Side-chain swaps in a nanobody against an Arc-like DNA binding domain

Target, an Arc-like DNA binding domain from Enterobacterales: MSREDPQLRIRLPVELKEKVEEAAKANGRSINAEIVHRLDVSFLKDIPTDQLISAKEAIQIVNKAKDELSGIIFERTFTEINKKIRLGHTSFFIDLDDLELDGISEDDFSSLFSLTFNRLNELGYAVSDRTWDVGGFLVEIPE

Starting nanobody, numbered sequentially along the chain: QVQLVESGGGLVQPGRSLRLSCAASGYSIRFRIIAWYRQAPGKQRELVASISAFGNTFYADSVKGRFTISRDNGKNTVYLQMNSLKPEDTAVYYCNVLFRDYWGQGTQVTVSS

Predicted complex (target, then binder):
């Protein structure tokens, strides 16, 4: 508490003033410190409850997000291929760095690409380990 | 801020060994392809070795059997073990995160008698 802190003058109902005095005494601090503490804590309660997700709820969202990410990778891959083949390219880098895939598990990392890689293989494209990581991959039309 | 720092270079006689290190900070190398390149004076930078996100390795023909790339994700570091060094291995060696413009400043390796 600095002497340069601004001052605020307020009126309290007598019952509330007594409660604050009792709490300050019980907590071993001044009435001013008790009020400041309670106001600080009350602003933490302004966080919307819809932002306070339980771990059980979070895992359901995580599982849905994996399907969405798999679909995003698939769509981006074929959008890029279709764009670049019309420009005469036979090699296509699929940039995924914006998806922040570093944060997912190793098991999930491999599975996120299964749909896309299986379809690429069915259609005759090649993807190599040497050019595939969490930030993207290179798709080639083989000989 | 992403930094890659190469170390372990030096002057050695032919037939000797060196071990290069590439330590990353501000960037995780987990699930990333890391490559070693080298550049001799007056020549283009060339790929020497790479290690995939899953630990698979690739080597240029000129170093195959003599060089070994490895990674330690816990130390966020990649290594290049260079055995049976030859004068033609003389170059500045750089590490790089593939498909990203993250390069170190390089470490000089000089092989001469």

All structures and binding outcomes here were predicted by computer, not measured.

1. The first mutant combined R32N, F54I and N56R. In the starting design, the initial reference, binder Arg32 in CDR1 formed salt bridges with target Asp97 and Asp102. In CDR2, Phe54 lay against target Phe109 and Trp132, and Asn56 hydrogen-bonded to target Asp129. The predicted change in binding was a large decrease. No reliable pose emerged, so the lost charge pairing at 32 was only one plausible cause.

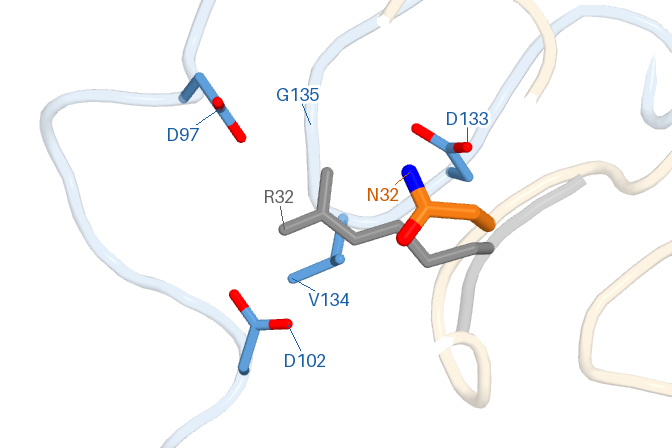
R32N laid onto the reference pose near target Asp97 and Asp102, with the old side chain gray, the new one orange and target residues blue. In every panel, a dashed line is a polar contact in that particular model; the description keeps to bonds found in a majority of the models.

2. Next came R32H and F58Q, replacing the salt-bridging arginine and a CDR2 ring that rested on target Arg130. The pair was predicted to be strongly unfavorable for binding. The binder could not be placed with confidence. Histidine is shorter than arginine and mostly uncharged, so it probably served the target's aspartates poorly.

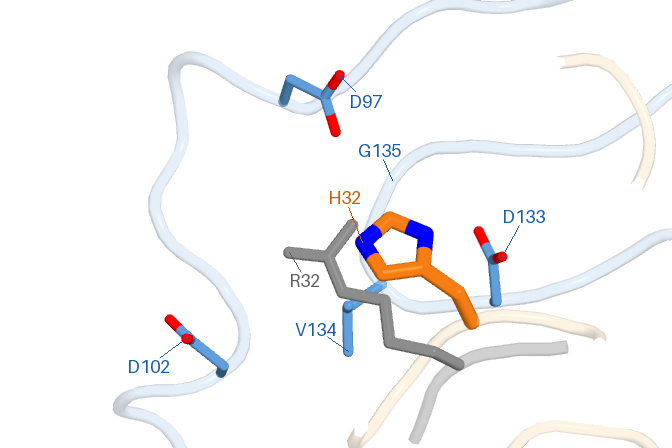
R32H with target Asp97, Asp102 and Val134.

3. Here F58Q was paired with R100H. Binder Arg100 in CDR3 had formed salt bridges with target Asp95 and Asp97 and a hydrogen bond to the Gly135 backbone. With these swaps, the nanobody was expected to bind far more loosely. Its pose was uncertain. Losing a positive charge may have hurt, but F58Q, shared with the previous mutant, could also have been responsible.

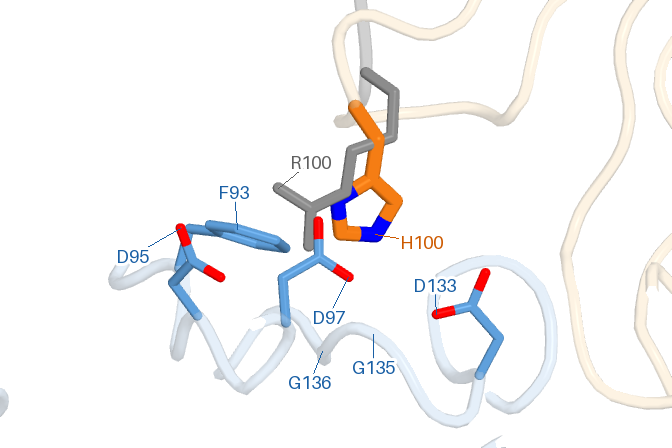
R100H with target Asp95, Asp97 and Gly135.

4. Y27D changed a CDR1 tyrosine with no consistent target contact, and F54L replaced the ring against target Phe109 and Trp132. The computed effect on binding was an increase, and this mutant became the reference. Leu54 kept the same aromatic partners, and binder Arg30 gained a salt bridge to target Glu106. Asp27 sat near the like-charged target Asp102, hardly an obvious benefit, so the gain may have come from leucine's fit or the new Arg30 pairing.

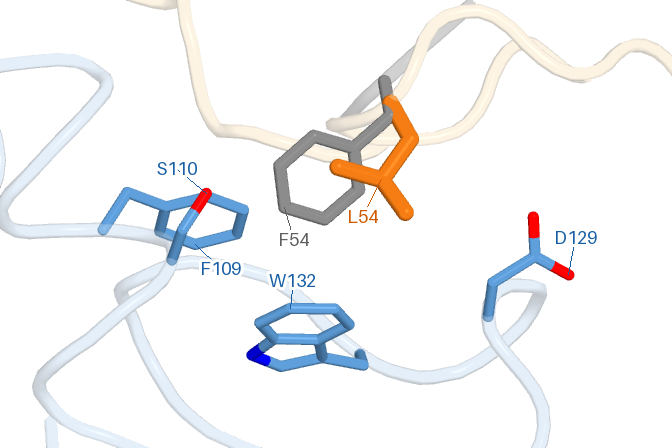
F54L with target Phe109 and Trp132.

5. F31L and R100K followed. Binder Phe31 had touched target Ser105, Glu106, Phe109 and Val134, while Arg100 bridged target Asp95 and Asp97. The combination was modelled as unfavorable for binding. Leu31 met target Ile104, Phe109 and Val134 and kept the main-chain hydrogen bond to Val134, but Lys100 held only Asp97. Binder Arg30 traded target Glu106 for the Ile104 backbone. Lysine's compact charged tip probably could not span the partners reached by arginine's broad guanidinium group.

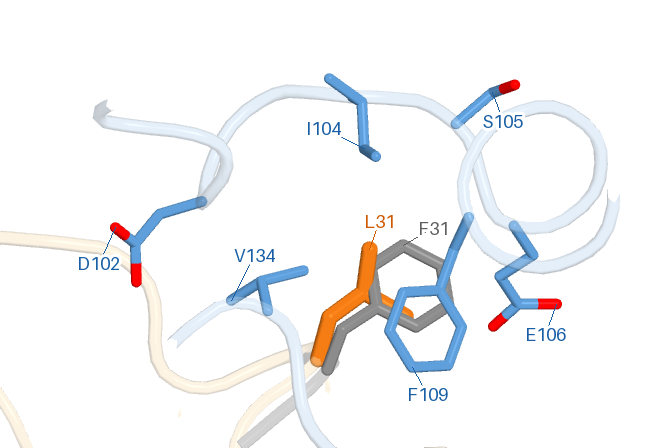
F31L with target Ile104, Glu106, Phe109 and Val134.

6. This mutant carried R30K, R32I and Y102Q. Binder Arg30 had paired with target Glu106 and Arg32 with target Asp97 and Asp102, while the binder's Tyr102 only grazed Asp97. On this binder, the swaps gave a prediction of much looser binding. There was no dependable pose to inspect, though isoleucine could not have replaced the salt bridges of Arg32.

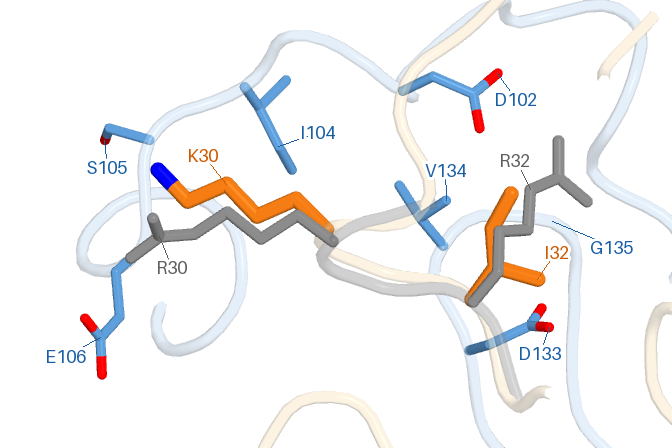
R32I and R30K laid onto the reference pose near target Asp102, Glu106 and Val134.

7. F31Y, R32E and I33T altered a continuous stretch of CDR1. Phe31 and Arg32 had both touched target Val134, and Ile33 had lain along target Thr131, Trp132 and Asp133. Predicted binding showed a large decrease. No convincing complex was obtained. A likely contributor was Glu32, which put a negative charge where arginine had faced aspartates.

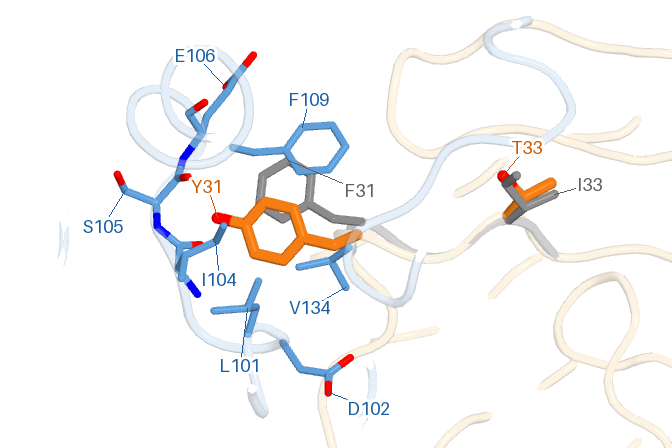
F31Y and I33T laid onto the reference pose near target Glu106, Phe109 and Val134.

8. A53G and L98G removed side chains from CDR2 and CDR3. Ala53 had nestled against target Phe109 and Asp133, whereas Leu98 only brushed target Arg130 and Thr131. The swaps were computed to be highly unfavorable for binding. Both glycines made marginal contact, and despite some new contacts elsewhere, binder Arg30 and Arg32 lost their bridges to target Glu106 and Asp102, respectively. Glycine may have loosened the loops enough to disturb CDR1 as well.

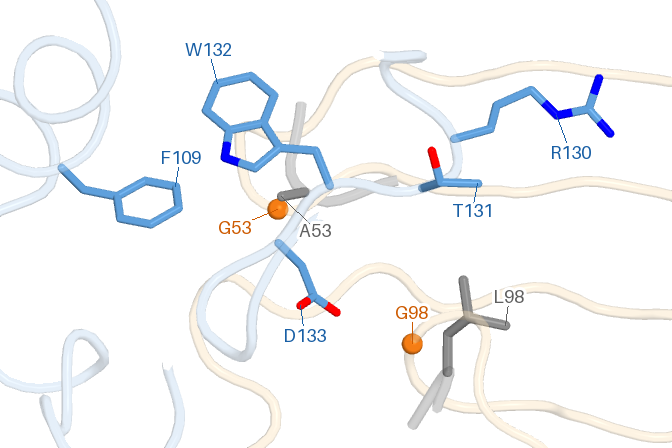
A53G and L98G with target Phe109, Thr131, Trp132 and Asp133.

9. F31L returned alongside I33V, trimming the ring beside target Phe109 and the isoleucine along target Thr131 to Asp133. This version was predicted to bind more tightly and became the reference. Leu31 contacted target Ile104, Phe109 and Val134, Val33 touched just target Asp133, and both kept their backbone hydrogen bonds. Smaller side chains may have eased the fit, although the contacts did not clearly explain the gain. The result also pointed toward R100K as the liability in mutant 5.

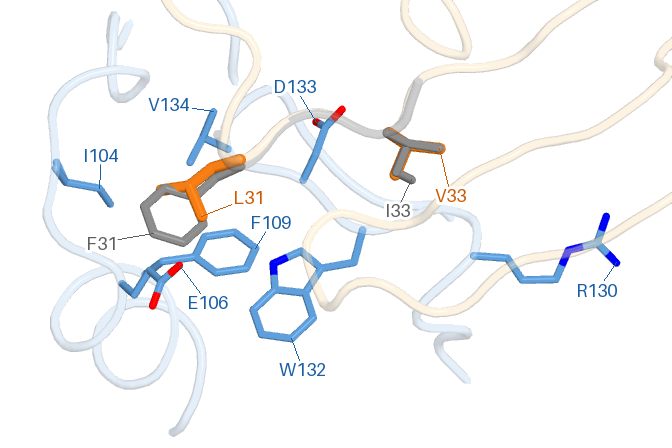
F31L and I33V with target Ile104, Phe109, Asp133 and Val134.

10. D27I, N56D and F99L spanned all three loops. Binder Asp27 had sat against target Asp102, Asn56 had hydrogen-bonded to target Asp129, and Phe99 had touched target Phe93, Thr131 and Leu138. The modelled change in binding was an increase, so all three swaps entered the reference. Leu99 kept target Phe93 and Thr131 and added Trp132 and Asp133, while Ile27 made no lasting contact. Binder Val33 shifted to target Arg130, Ser52 reached target Asp129, and Leu54 exchanged target Trp132 for Glu106. Relief of repulsion at 27 and repacking at 99 plausibly outweighed placing Asp56 near the like-charged target Asp129.

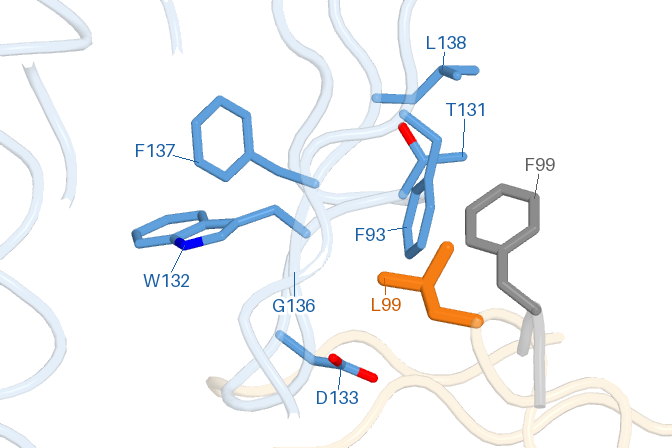
F99L with target Phe93, Thr131, Trp132, Asp133 and Leu138.

11. R32K, L54K and R100L replaced both arginines facing target Asp95, Asp97 and Asp102, plus the leucine on target Glu106 and Phe109. The set was predicted to be very unfavorable for binding. It yielded no trustworthy pose. The binder's net charge was unchanged, suggesting that the position and shape of the charged groups, or the lost leucine, mattered more than the total.

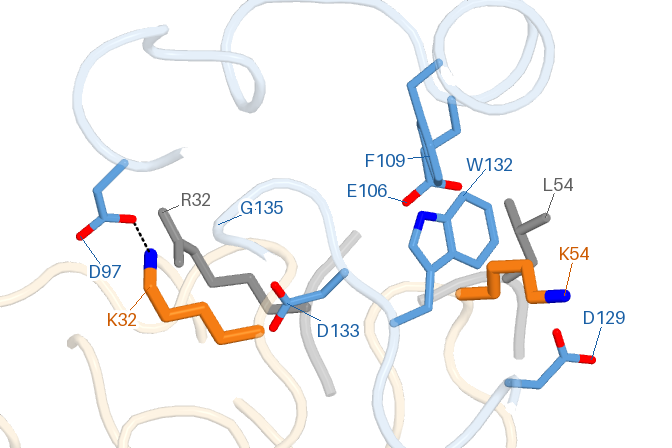
R32K and L54K with target Asp97, Glu106 and Phe109.

12. L31F restored the original ring where leucine touched target Phe109 and Val134, and L54A shortened the other leucine on Phe109. The resulting binder was expected to hold the target far more loosely. Phe31 recovered its earlier contacts, but Ala54 had no stable partner, and binder Arg30 lost its hydrogen bond to the target Ile104 backbone. Alanine was probably too short, and the larger residue at 31 did not compensate.

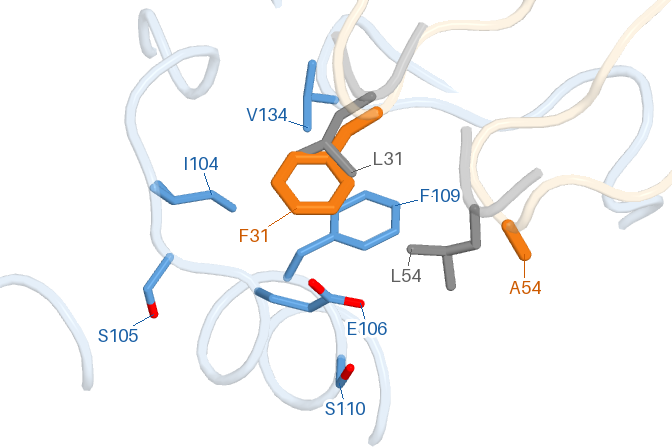
L31F and L54A with target Glu106, Phe109 and Val134.

13. L31R and R100Y changed the leucine against target Phe109 and Val134 and the arginine paired with target Asp95 and Asp97. Computed binding fell sharply. Arg31 hydrogen-bonded to the target backbone at Asp102 and Ile104, and Tyr100 lay on target Phe93 and bonded to Asp133 and Gly135. However, the salt bridges at 100 vanished, binder Arg30 lost target Ile104, and Arg32 lost target Asp102. Arg31 may simply have competed with its neighbors for partners.

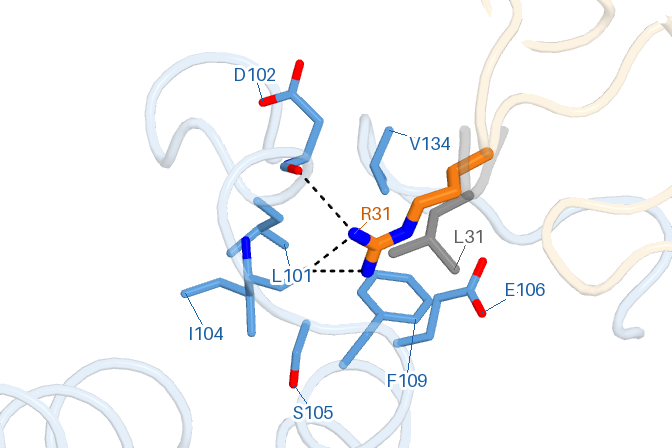
L31R with target Asp102, Ile104, Phe109 and Val134.

14. R32N and A53N put amides in place of the arginine at target Asp97 and Asp102 and the methyl group against target Phe109 and Asp133. They were modelled as strongly unfavorable for binding. The binder's placement was unresolved. Loss of the charge at 32 again seemed a likely cause, and Asn53 may also have crowded its site.

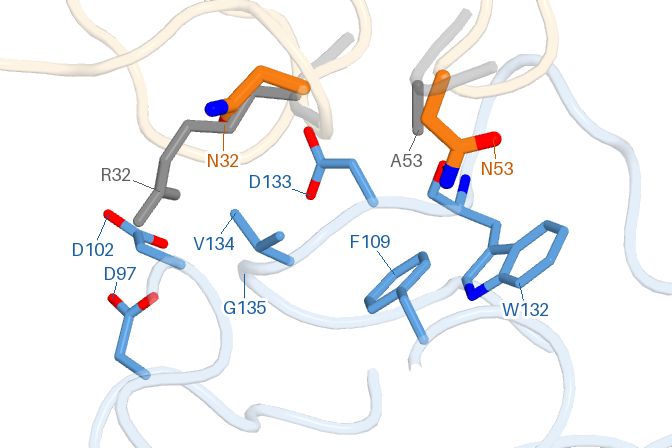
R32N and A53N with target Asp97, Asp102, Phe109 and Asp133.

15. L31K, L54W and L98R replaced the leucines flanking target Phe109 and the one now resting on target Thr131. For this mutant, the prediction was much looser binding. Lys31 left Phe109 and bonded to the target Ile104 backbone, Trp54 retained Phe109, and Arg98 hardly reached the target. Binder Arg30 and Arg32 lost the same partners as in mutant 13, supporting the idea that a positive charge at 31 disrupted them.

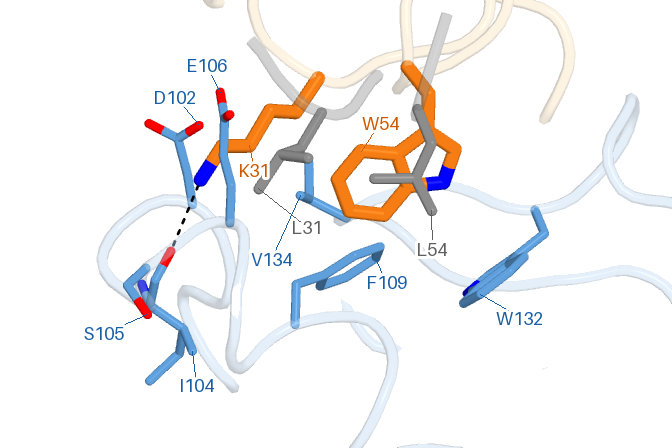
L31K and L54W with target Ile104, Glu106 and Phe109.

16. L54F and L99R came next. Binder Leu54 had touched target Glu106 and Phe109, and Leu99 had fitted among target Phe93, Thr131, Trp132 and Asp133. The predicted change in binding was a decrease. Phe54 reached target Phe109, Ser110 and Trp132, and Arg99 gained backbone hydrogen bonds and a salt bridge to target Asp133. Meanwhile, binder Ala53 lost its packing and Arg32 came away from Asp133, so the bulkier residues may have won contacts at their neighbors' expense.

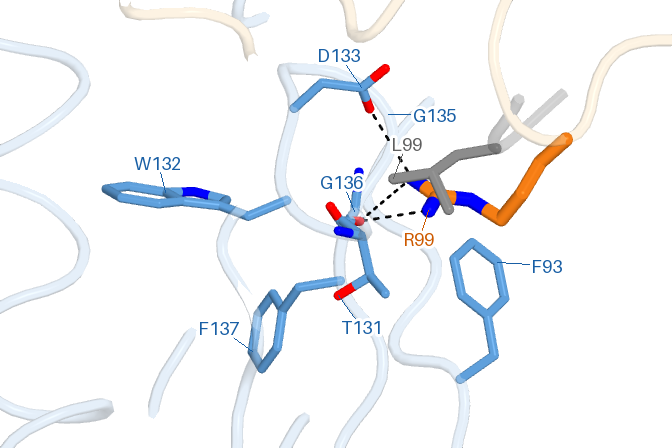
L99R with target Phe93, Thr131, Asp133 and Gly136.

17. R32I and L54T put beta-branched residues where arginine had bridged target Asp97 and Asp102 and leucine had covered target Phe109. The pair was computed to be very unfavorable for binding. Ile32 kept only target Val134, Thr54 touched only target Trp132, and binder Arg100 switched from target Asp95 to Asp133. Nonpolar contact at 32 was apparently no substitute for charge pairing, though the swap at 54 may have shared the blame.

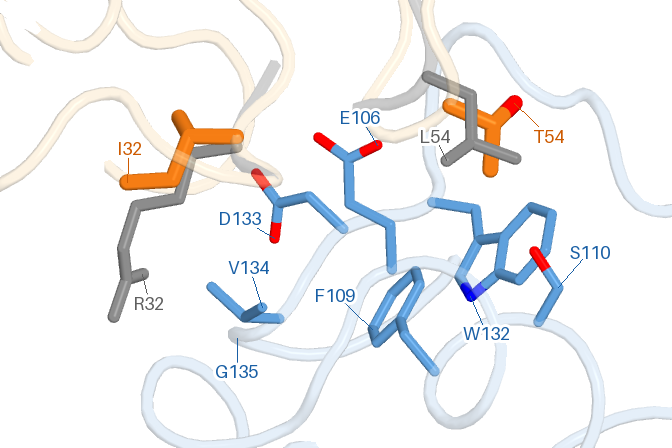
R32I and L54T with target Phe109, Trp132 and Val134.

18. L54N, L98N and L99H introduced polar groups where leucines had touched target Phe109, Thr131 and the Phe93 and Trp132 rings, respectively. With them, the nanobody was predicted to bind far more loosely. Asn98 gained hydrogen bonds to target Thr131 and Asp133, but Asn54 had no persistent contact and His99 kept only target Phe93 and Thr131. The new bonds probably could not repay the lost hydrophobic packing.

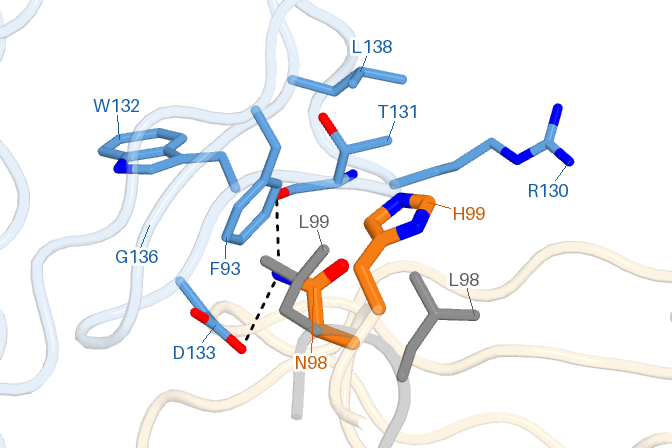
L99H and L98N with target Phe93, Thr131 and Asp133.

The best design overall was mutant 10, predicted to bind far better than the start. It carried Y27I, F31L, I33V, F54L, N56D and F99L, and its interface was modelled with confidence.

Final sequence: QVQLVESGGGLVQPGRSLRLSCAASGISIRLRVIAWYRQAPGKQRELVASISALGDTFYADSVKGRFTISRDNGKNTVYLQMNSLKPEDTAVYYCNVLLRDYWGQGTQVTVSS

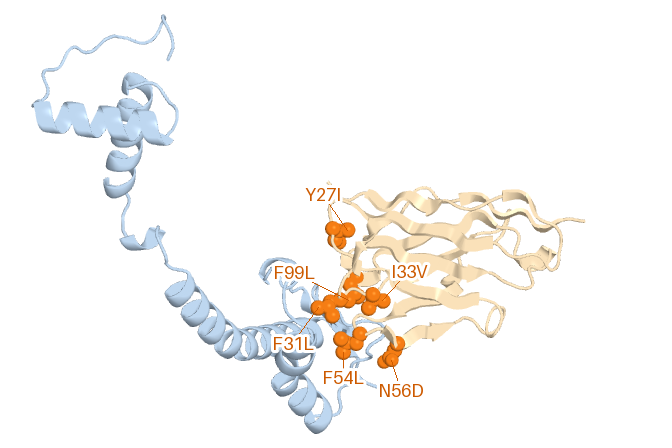
The whole final complex, with the target pale blue, the binder pale orange and side chains that differ from the start as orange spheres.

Every mutant combined swaps, so preferences at single positions remain inferences. The predictions favored arginines at binder positions 32 and 100, facing the target's acidic Asp95, Asp97 and Asp102. Every mutant that replaced either fared worse, even with lysine. CDR1 also held on through hydrogen bonds involving backbone atoms, from Arg30 to target Asp102 and Ile104, from Leu31 to target Val134, and from Val33 to target Asp133.

Around these anchors, the predictions favored modest nonpolar side chains: Leu31, Ala53 and Leu54 around target Phe109, Val33 and the retained Phe58 on target Arg130, Leu98 on target Thr131, and Leu99 against target Phe93 and Trp132. They disfavored designs with a positive charge at 31, a small or polar residue at 54, glycines at 53 and 98, or polar replacements at 98 and 99. Extra hydrogen bonds and salt bridges did not improve predicted binding when they came at the cost of this packing or the existing arginine pairings.